Scientist: The target is a DUF3368 domain-containing protein from the DPANN group of archaea, possibly just one domain of it.

Its sequence is: MIISNSSPIIVLGKLGRLDLLKKCCGTVIVPAHVRAEILKKEGAVETLAFQKAVQEKWVLVERVSVHKNLQTSKIGKGEKEAISLAHKKKLVLLLDDDVARSYASMLNVEAHGTLFILYRSHAKKIITKNEAKHLLDTMISQGFYLSTEVYARFIETL

The starting design, a 94-residue minibinder, is: DEKDEVKFMKFEFQLQYKNLLKNGLKNEKFLYDFLKNFARRIKKAAKKGGLEEFYDRAKKLLAKISKRELSPEELFDAIEDLFEEALDRLDRRQ

Predicted complex (target, then binder):
Amino acid sequence: MIISNSSPIIVLGKLGRLDLLKKCCGTVIVPAHVRAEILKKEGAVETLAFQKAVQEKWVLVERVSVHKNLQTSKIGKGEKEAISLAHKKKLVLLLDDDVARSYASMLNVEAHGTLFILYRSHAKKIITKNEAKHLLDTMISQGFYLSTEVYARFIETL
Amino acid sequence: DEKDEVKFMKFEFQLQYKNLLKNGLKNEKFLYDFLKNFARRIKKAAKKGGLEEFYDRAKKLLAKISKRELSPEELFDAIEDLFEEALDRLDRRQ
């Protein structure tokens, strides 16, 4: 069971591999604002995959009050809610933004990005190393930013 | 698998620490909190993997972090050494 921000769901949804999130993490909880963010793009592949996951009841939506220490931060509202919900429930968080991850660390929230799902899927033998590399290359072509150094280090870690 | 968990923790540790410094979040509290969280994750993984020596070392490191006995840079190096030694031990367990 894990909390997720919008980016890991959108990225995996665009890959057609939102199933990896279920297989690696089981039940996924998103805060209400994250749901609202994902639903903005009506008819998109990632949006339809998310809606199906909610309908199948392995993605849950919950309301949360933003933690006092995050209220003046410059991160987005979805990020504030995701960190606050993970803090409240003492659950791991999926979050890609580096600044938001720093705030999660300040509140003792364990946070991982979308790369964690690719790695965990490979470690669980759900996908091969070549499949993980292909998915990563596709994510980058779709706009997921990753420096050449981080790319090389991730491939080495597989 | 414990080896896979430790490998990815090391990858994330190096990446996230570099990003903290690059993004100008140089507040010492943030650096200490970040380092503390990763030391806790190493301790948990060492206990799960039956690596008592590394469990004890992680406990001692957490005490030093709480007392601020080492600089963030010294703590980063100490945590990196823990990761590398733990991976060497896990590789030898075959």

What does the site look like?

Colleague: The binder's first helix lies against the target's L115, F116, Y119, V150 and F154. Its second helix meets the target's stretch from S105 to E110. Nothing here is measured experimentally; the structures and binding effects are all computational predictions.

Scientist: In what direction, if any, would the binder edits L15Y and R41Y together move binding?

Colleague: Neither way; predicted binding stays about level. In the first helix, Y15 rests on the target's V150, as leucine does. In the second, Y41 gives up arginine's salt bridge to the target's E110 and only grazes it. The binder's M9 also gains contact with the target's H112. Gains and losses may cancel, and the starting design stays.

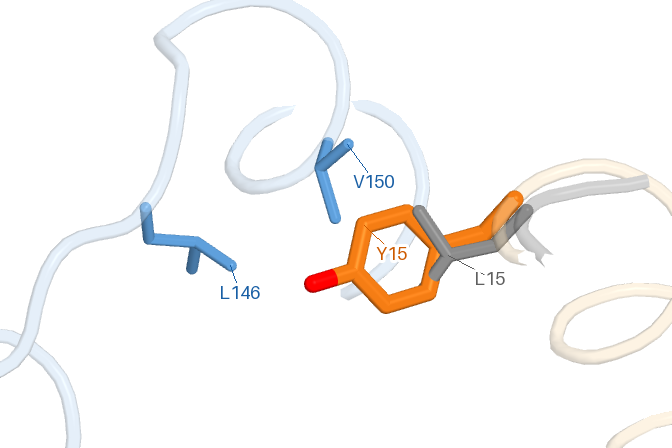
L15Y beside the target's L146 and V150, with the old side chain gray, the new one orange and target residues blue. Only one of the repeated predictions is pictured each time, with dashes for its possible hydrogen bonds; a bond that most other predictions lack is treated as absent in the text.

Scientist: After F34R, does the binder hold the target more or less avidly?

Colleague: Less avidly, the prediction suggests. F34, in the second helix, hardly reaches the target's S105. Arginine hydrogen-bonds to the target's S102 and D98 backbone, but brings its positive charge close to the target's R101. The binder's N19 also loses its hold on D98. Repulsion and that loss probably outweigh the new bonds, so F34 stays.

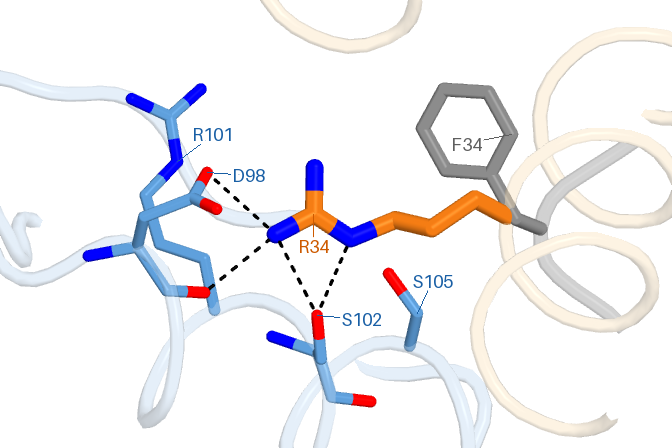
F34R with the target's D98, R101, S102 and S105.

Scientist: What consequence does N37M have for binding?

Colleague: Predicted binding becomes stronger. In the second helix, N37 hydrogen-bonds to the target's S105, whereas methionine lies against that serine. A polar bond must repay the cost of shedding water, so a flexible nonpolar side chain may be the better bargain here. This variant becomes the best design so far.

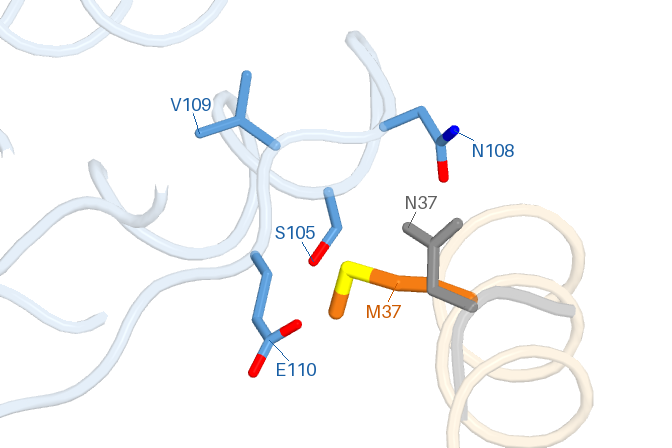
N37M with the target's S105, N108, V109 and E110.

Scientist: Is the interaction likely to be reinforced by F8Y with Q16Y?

Colleague: Yes, the predictions have it reinforced. Both sit in the first helix. Y8 keeps phenylalanine's contacts with the target's F116, Y119 and F154 and adds a hydrogen bond to the F116 backbone. Q16 only skims the target's R101 and A111, while Y16 lies against R101 and hydrogen-bonds to it, a common pairing for tyrosine and arginine. Either edit could be responsible, and both carry forward.

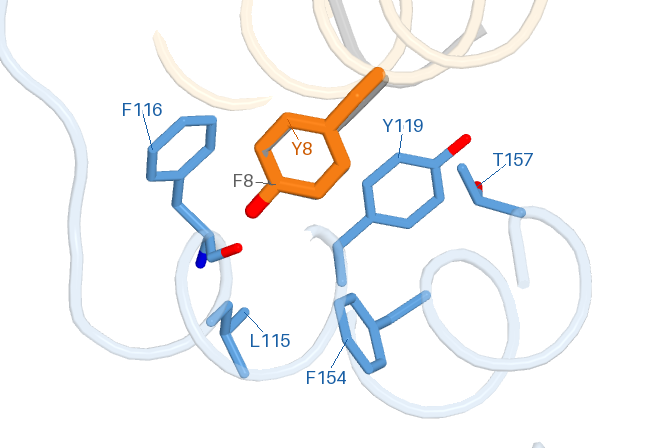
F8Y among the target's L115, F116, Y119, F154 and T157.

Scientist: Which way, if any, would F11L move binding?

Colleague: Sharply downward, as predicted. F11, in the first helix, sits against the target's L115, R153 and F154. With leucine, no reliable bound arrangement emerges, so there are no new contacts to compare. Leucine is hydrophobic too, which suggests that the ring's size or flat shape matters. F11 stays.

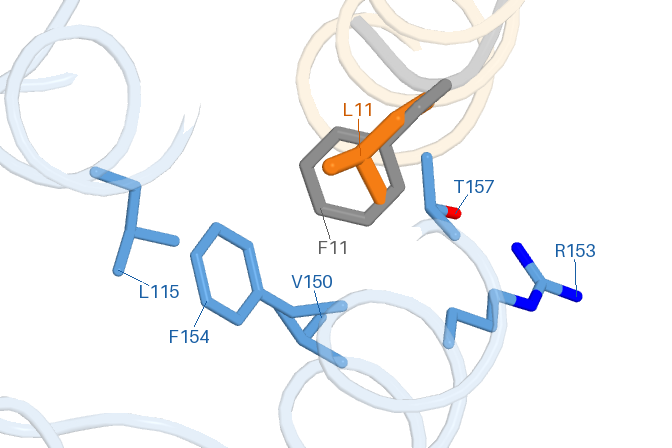
F11L with the target's L115, V150, R153, F154 and T157.

Scientist: With Y8R and L25M, is binding more or less avid?

Colleague: Far less avid, by the prediction. Y8 lies among the target's aromatic F116, Y119 and F154, and the binder's loop residue L25 touches the target's V99. The variant has no dependable placement on the target. Burying a charge in that aromatic patch is a plausible cause, though L25M may contribute. Neither edit is kept.

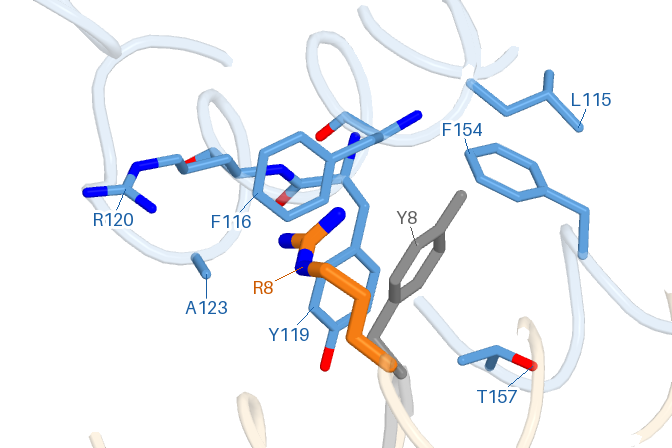
Y8R, with the variant laid onto the earlier design's pose, near the target's L115, F116, Y119, R120 and F154.

Scientist: What does D4Y do to binding?

Colleague: Very little; predicted binding is about unchanged. Near the start of the first helix, both residues touch the target's Y119 and A123 and hydrogen-bond to Y119 through their own backbone. That bond needs no particular side chain, which may explain the tolerance. D4 stays.

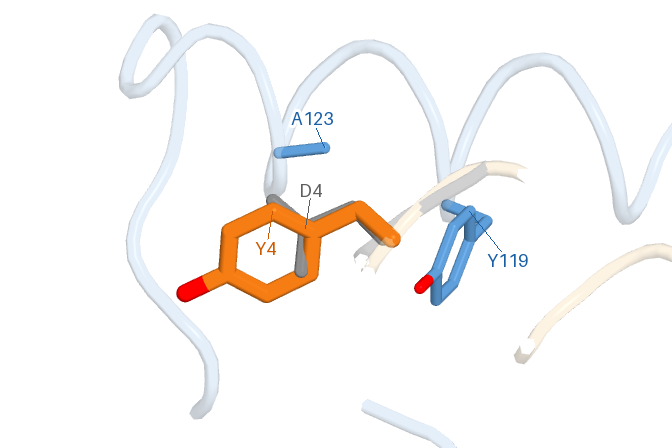
D4Y next to the target's Y119 and A123.

Scientist: Are E12D and L25A likely to reinforce the interaction?

Colleague: No, they are predicted to undermine it badly. E12, in the first helix, rests against the target's H112 and hydrogen-bonds to it. The shorter aspartate forms a salt bridge with the target's R101 instead, while A25 loses the target's V99. Other contacts shift too, with the binder's Y8 leaving the target's F154 and K18 approaching the like-charged R153. Either edit could be the cause, and both are dropped.

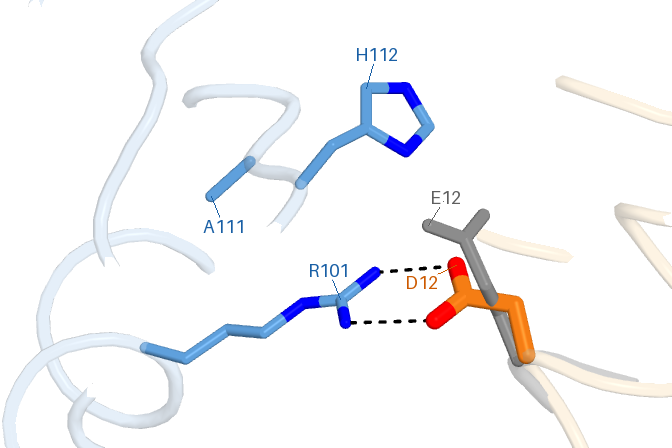
E12D with the target's R101, A111 and H112.

Scientist: In what direction would Y8F with D33A move binding?

Colleague: Upward, according to the prediction. The restored F8 gives up the backbone hydrogen bond but touches the target's L115 as well as F116, Y119 and F154. In the second helix, D33 lies against the target's M106, while alanine contacts both S105 and M106. The binder's K29 now reaches M106, and M37 moves from S105 to the target's N108 and V109. Removing a charge beside methionine may let the helix settle closer, though the edits can't be separated. This is now the best design so far.

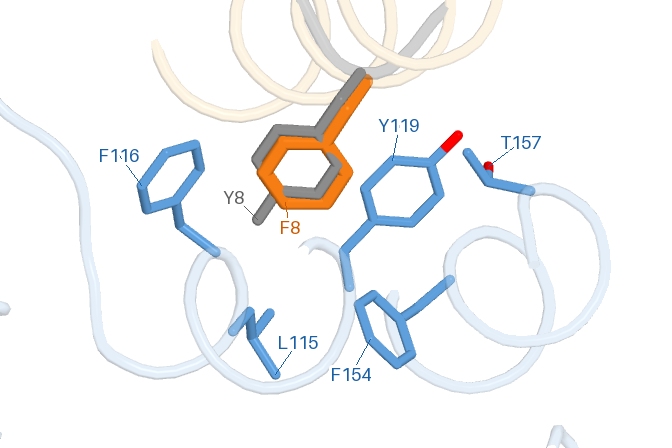
Y8F among the target's L115, F116, Y119, F154 and T157.

Scientist: After E12Q and K29L, does the binder bind more or less avidly?

Colleague: Much less avidly, the prediction indicates. Glutamine keeps the length of E12 but removes its charge beside the target's H112. Leucine replaces the long, flexible lysine that lies on the target's M106. No trustworthy complex is predicted, so contacts can't tell us which change matters. E12 and K29 stay.

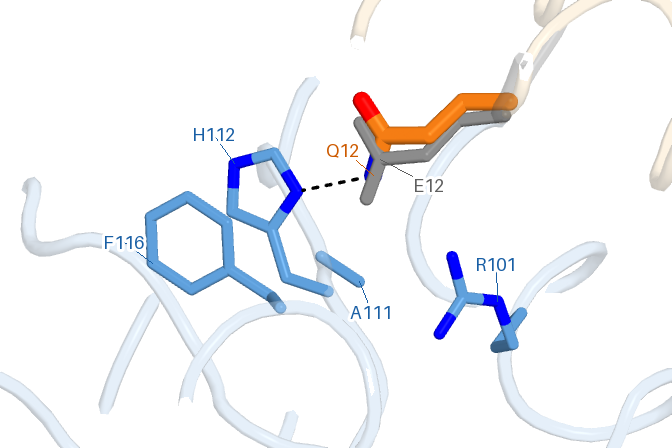
E12Q with the target's R101, A111, H112 and F116.

Scientist: What consequence do D4E and R41F have?

Colleague: Predicted binding becomes much weaker. E4 adds a hydrogen bond to the target's Y119 but leaves A123. F41 loses the salt bridge to the target's E110 and finds no lasting contact. Despite new polar contacts elsewhere, the binder's M37 loses the target's N108 and V109, and F30 loses Y103. The earlier R41Y variant loses the same bridge without a net cost, so the wider loosening of the second helix may matter more. Neither edit is kept.

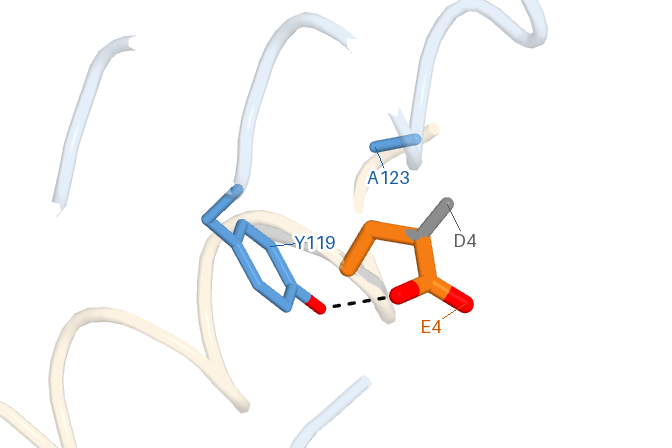
D4E next to the target's Y119 and A123.

Scientist: Is the interaction likely to be reinforced by K7A and F34M?

Colleague: No, it is predicted to be undermined. K7, in the first helix, lies against the target's T157 and hydrogen-bonds to its backbone, which alanine is too short to reach. M34, like phenylalanine, only brushes the target's S105. The binder's D4 also stops packing against the target's Y119 and A123, and F8 leaves L115. The contacts point toward K7A without isolating it. Both edits are dropped.

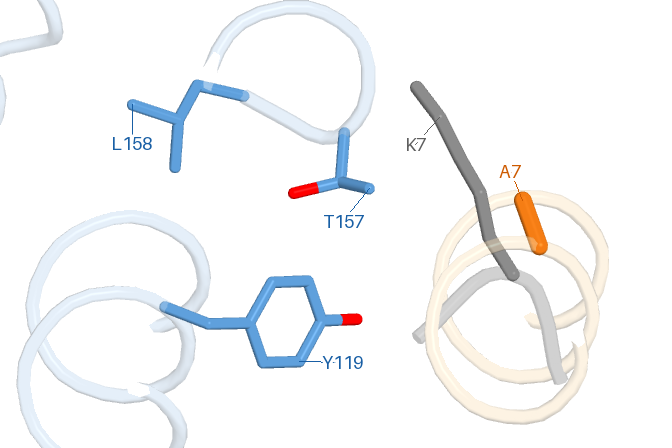
K7A with the target's Y119, T157 and L158.

Scientist: Which way would F11N and F30Q move binding?

Colleague: Steeply downward in the prediction. F11 sits against the target's L115, V150, R153 and F154, and F30, in the second helix, covers the target's S102, Y103 and M106. With both rings replaced by smaller polar amides, no convincing bound arrangement appears. Losing nonpolar surface on both helices is the likely reason. Both phenylalanines stay.

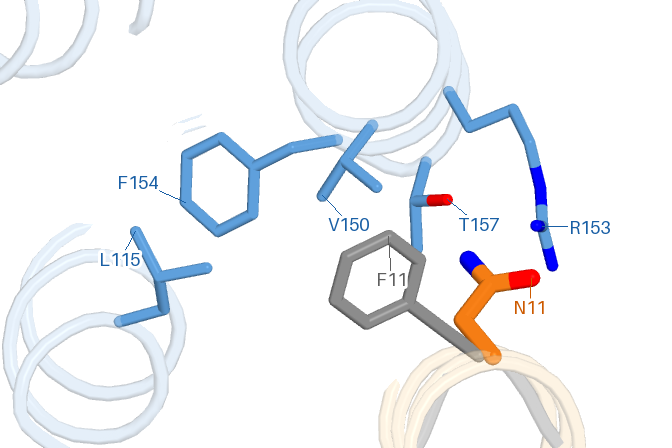
F11N, with the variant laid onto the earlier design's pose, near the target's L115, V150, R153, F154 and T157.

Scientist: With E12D and L15N, is binding more or less avid?

Colleague: It is predicted to be far less avid. D12 again trades the target's H112 for a salt bridge with R101. N15 still touches the target's V150, but offers a polar amide to a nonpolar side chain. The binder's Y16 gains hydrogen bonds to the target's R101 and S102, yet neither edit is kept. Every variant that alters E12 fares badly, which suggests its fit with H112 matters, although each carries a second edit.

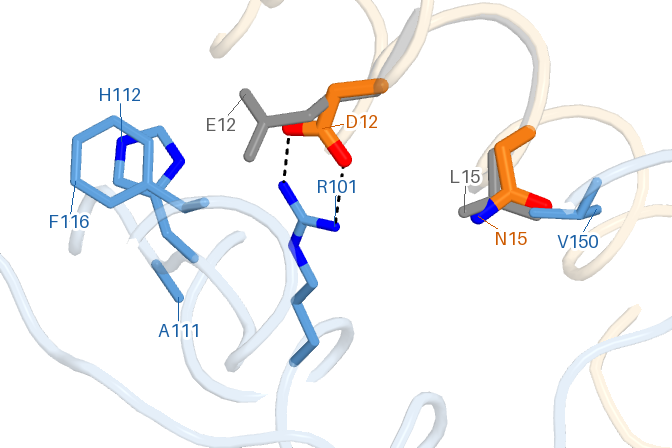
E12D and L15N with the target's R101, A111, H112, F116 and V150.

Scientist: What effect does A33L have on binding?

Colleague: Computed binding becomes far weaker. Alanine fits against the target's S105 and M106. Leucine keeps only M106, and the binder's K29 loses its own contact with that methionine. The larger side chain probably props the second helix away from the target, so A33 stays.

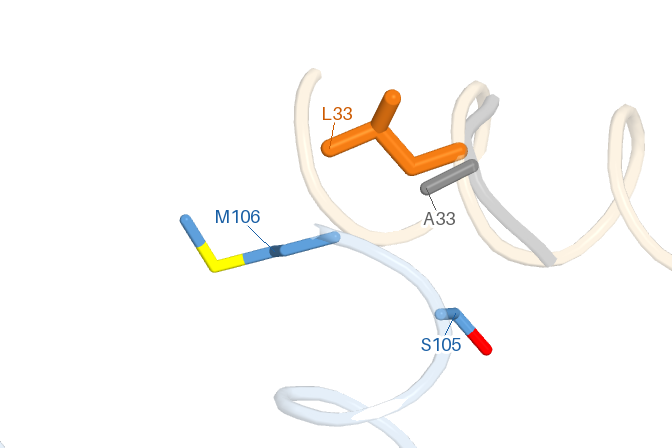
A33L against the target's S105 and M106.

Scientist: Would D4Q with F11M reinforce the interaction?

Colleague: No, the prediction has it weakened. Q4 leaves the target's Y119 and A123 and hydrogen-bonds to its H122 and T157 backbone. M11 keeps the target's R153 and F154 and adds T157, but loses L115 and V150. The binder's K7 also loses its hydrogen bond to T157. Methionine may not span the patch as the ring does, though D4Q could share the blame. Neither is kept.

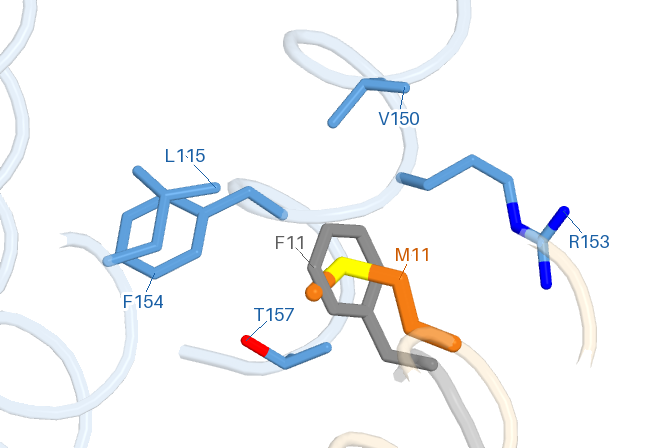
F11M with the target's L115, V150, R153, F154 and T157.

Scientist: And in what direction would F11L move binding, now that the binder has F8 and A33?

Colleague: Far downward again, as modelled. This time the contacts can be read: leucine reaches the target's R153 and F154 but misses L115 and V150. That supports the idea that the position needs the breadth of an aromatic ring. F11 stays.

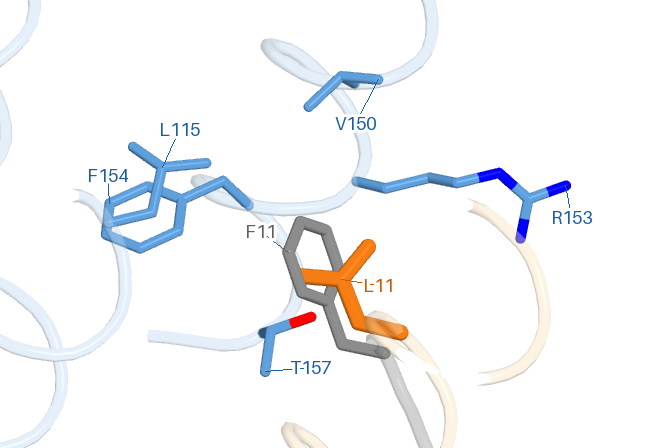
F11L in this background, with the target's L115, V150, R153, F154 and T157.

Scientist: Which design comes out best overall?

Colleague: The one with Q16Y, D33A and N37M, with position 8 back at phenylalanine. Its interface is confidently modelled, and it is predicted to bind far better than the starting design.

Its sequence is: DEKDEVKFMKFEFQLYYKNLLKNGLKNEKFLYAFLKMFARRIKKAAKKGGLEEFYDRAKKLLAKISKRELSPEELFDAIEDLFEEALDRLDRRQ

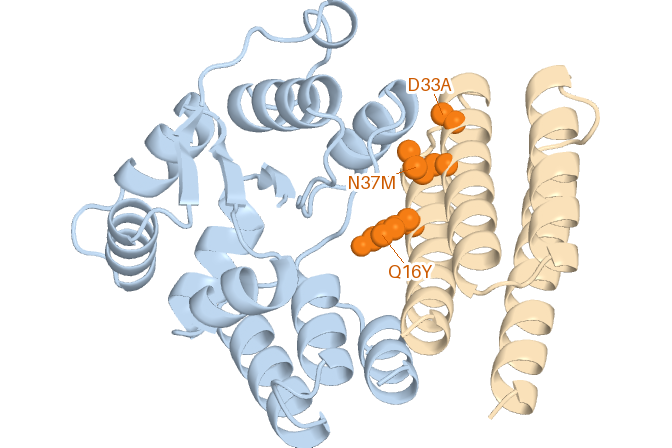
The whole final complex, with the target pale blue, the binder pale orange and side chains that differ from the start as orange spheres.

Scientist: So what does this target want from a binder?

Colleague: On the binder's first helix, the predictions favor aromatic rings at 8 and 11, covering the target's L115, F116, Y119, V150 and F154. The evidence is clearest for F11. Mostly on the strength of paired edits, they also favor K7 reaching the target's T157, E12 at H112, a hydrophobic residue at 15 against V150, and Y16 against R101.

On the second helix, they favor a small residue at 33 against the target's S105 and M106, and methionine at 37 along N108 to E110. The binder's K29 and F30 also lie on M106, and R40 and R41 pair with the target's N108 and E110, though their separate worth is unsettled.

The predictions argue against leucine at 11 or 33, arginine at 34 beside the target's R101, and probably a charge at 8. New hydrogen bonds and salt bridges often appear in variants predicted to bind worse, so preserving close, well-sized packing looks like the safer guide.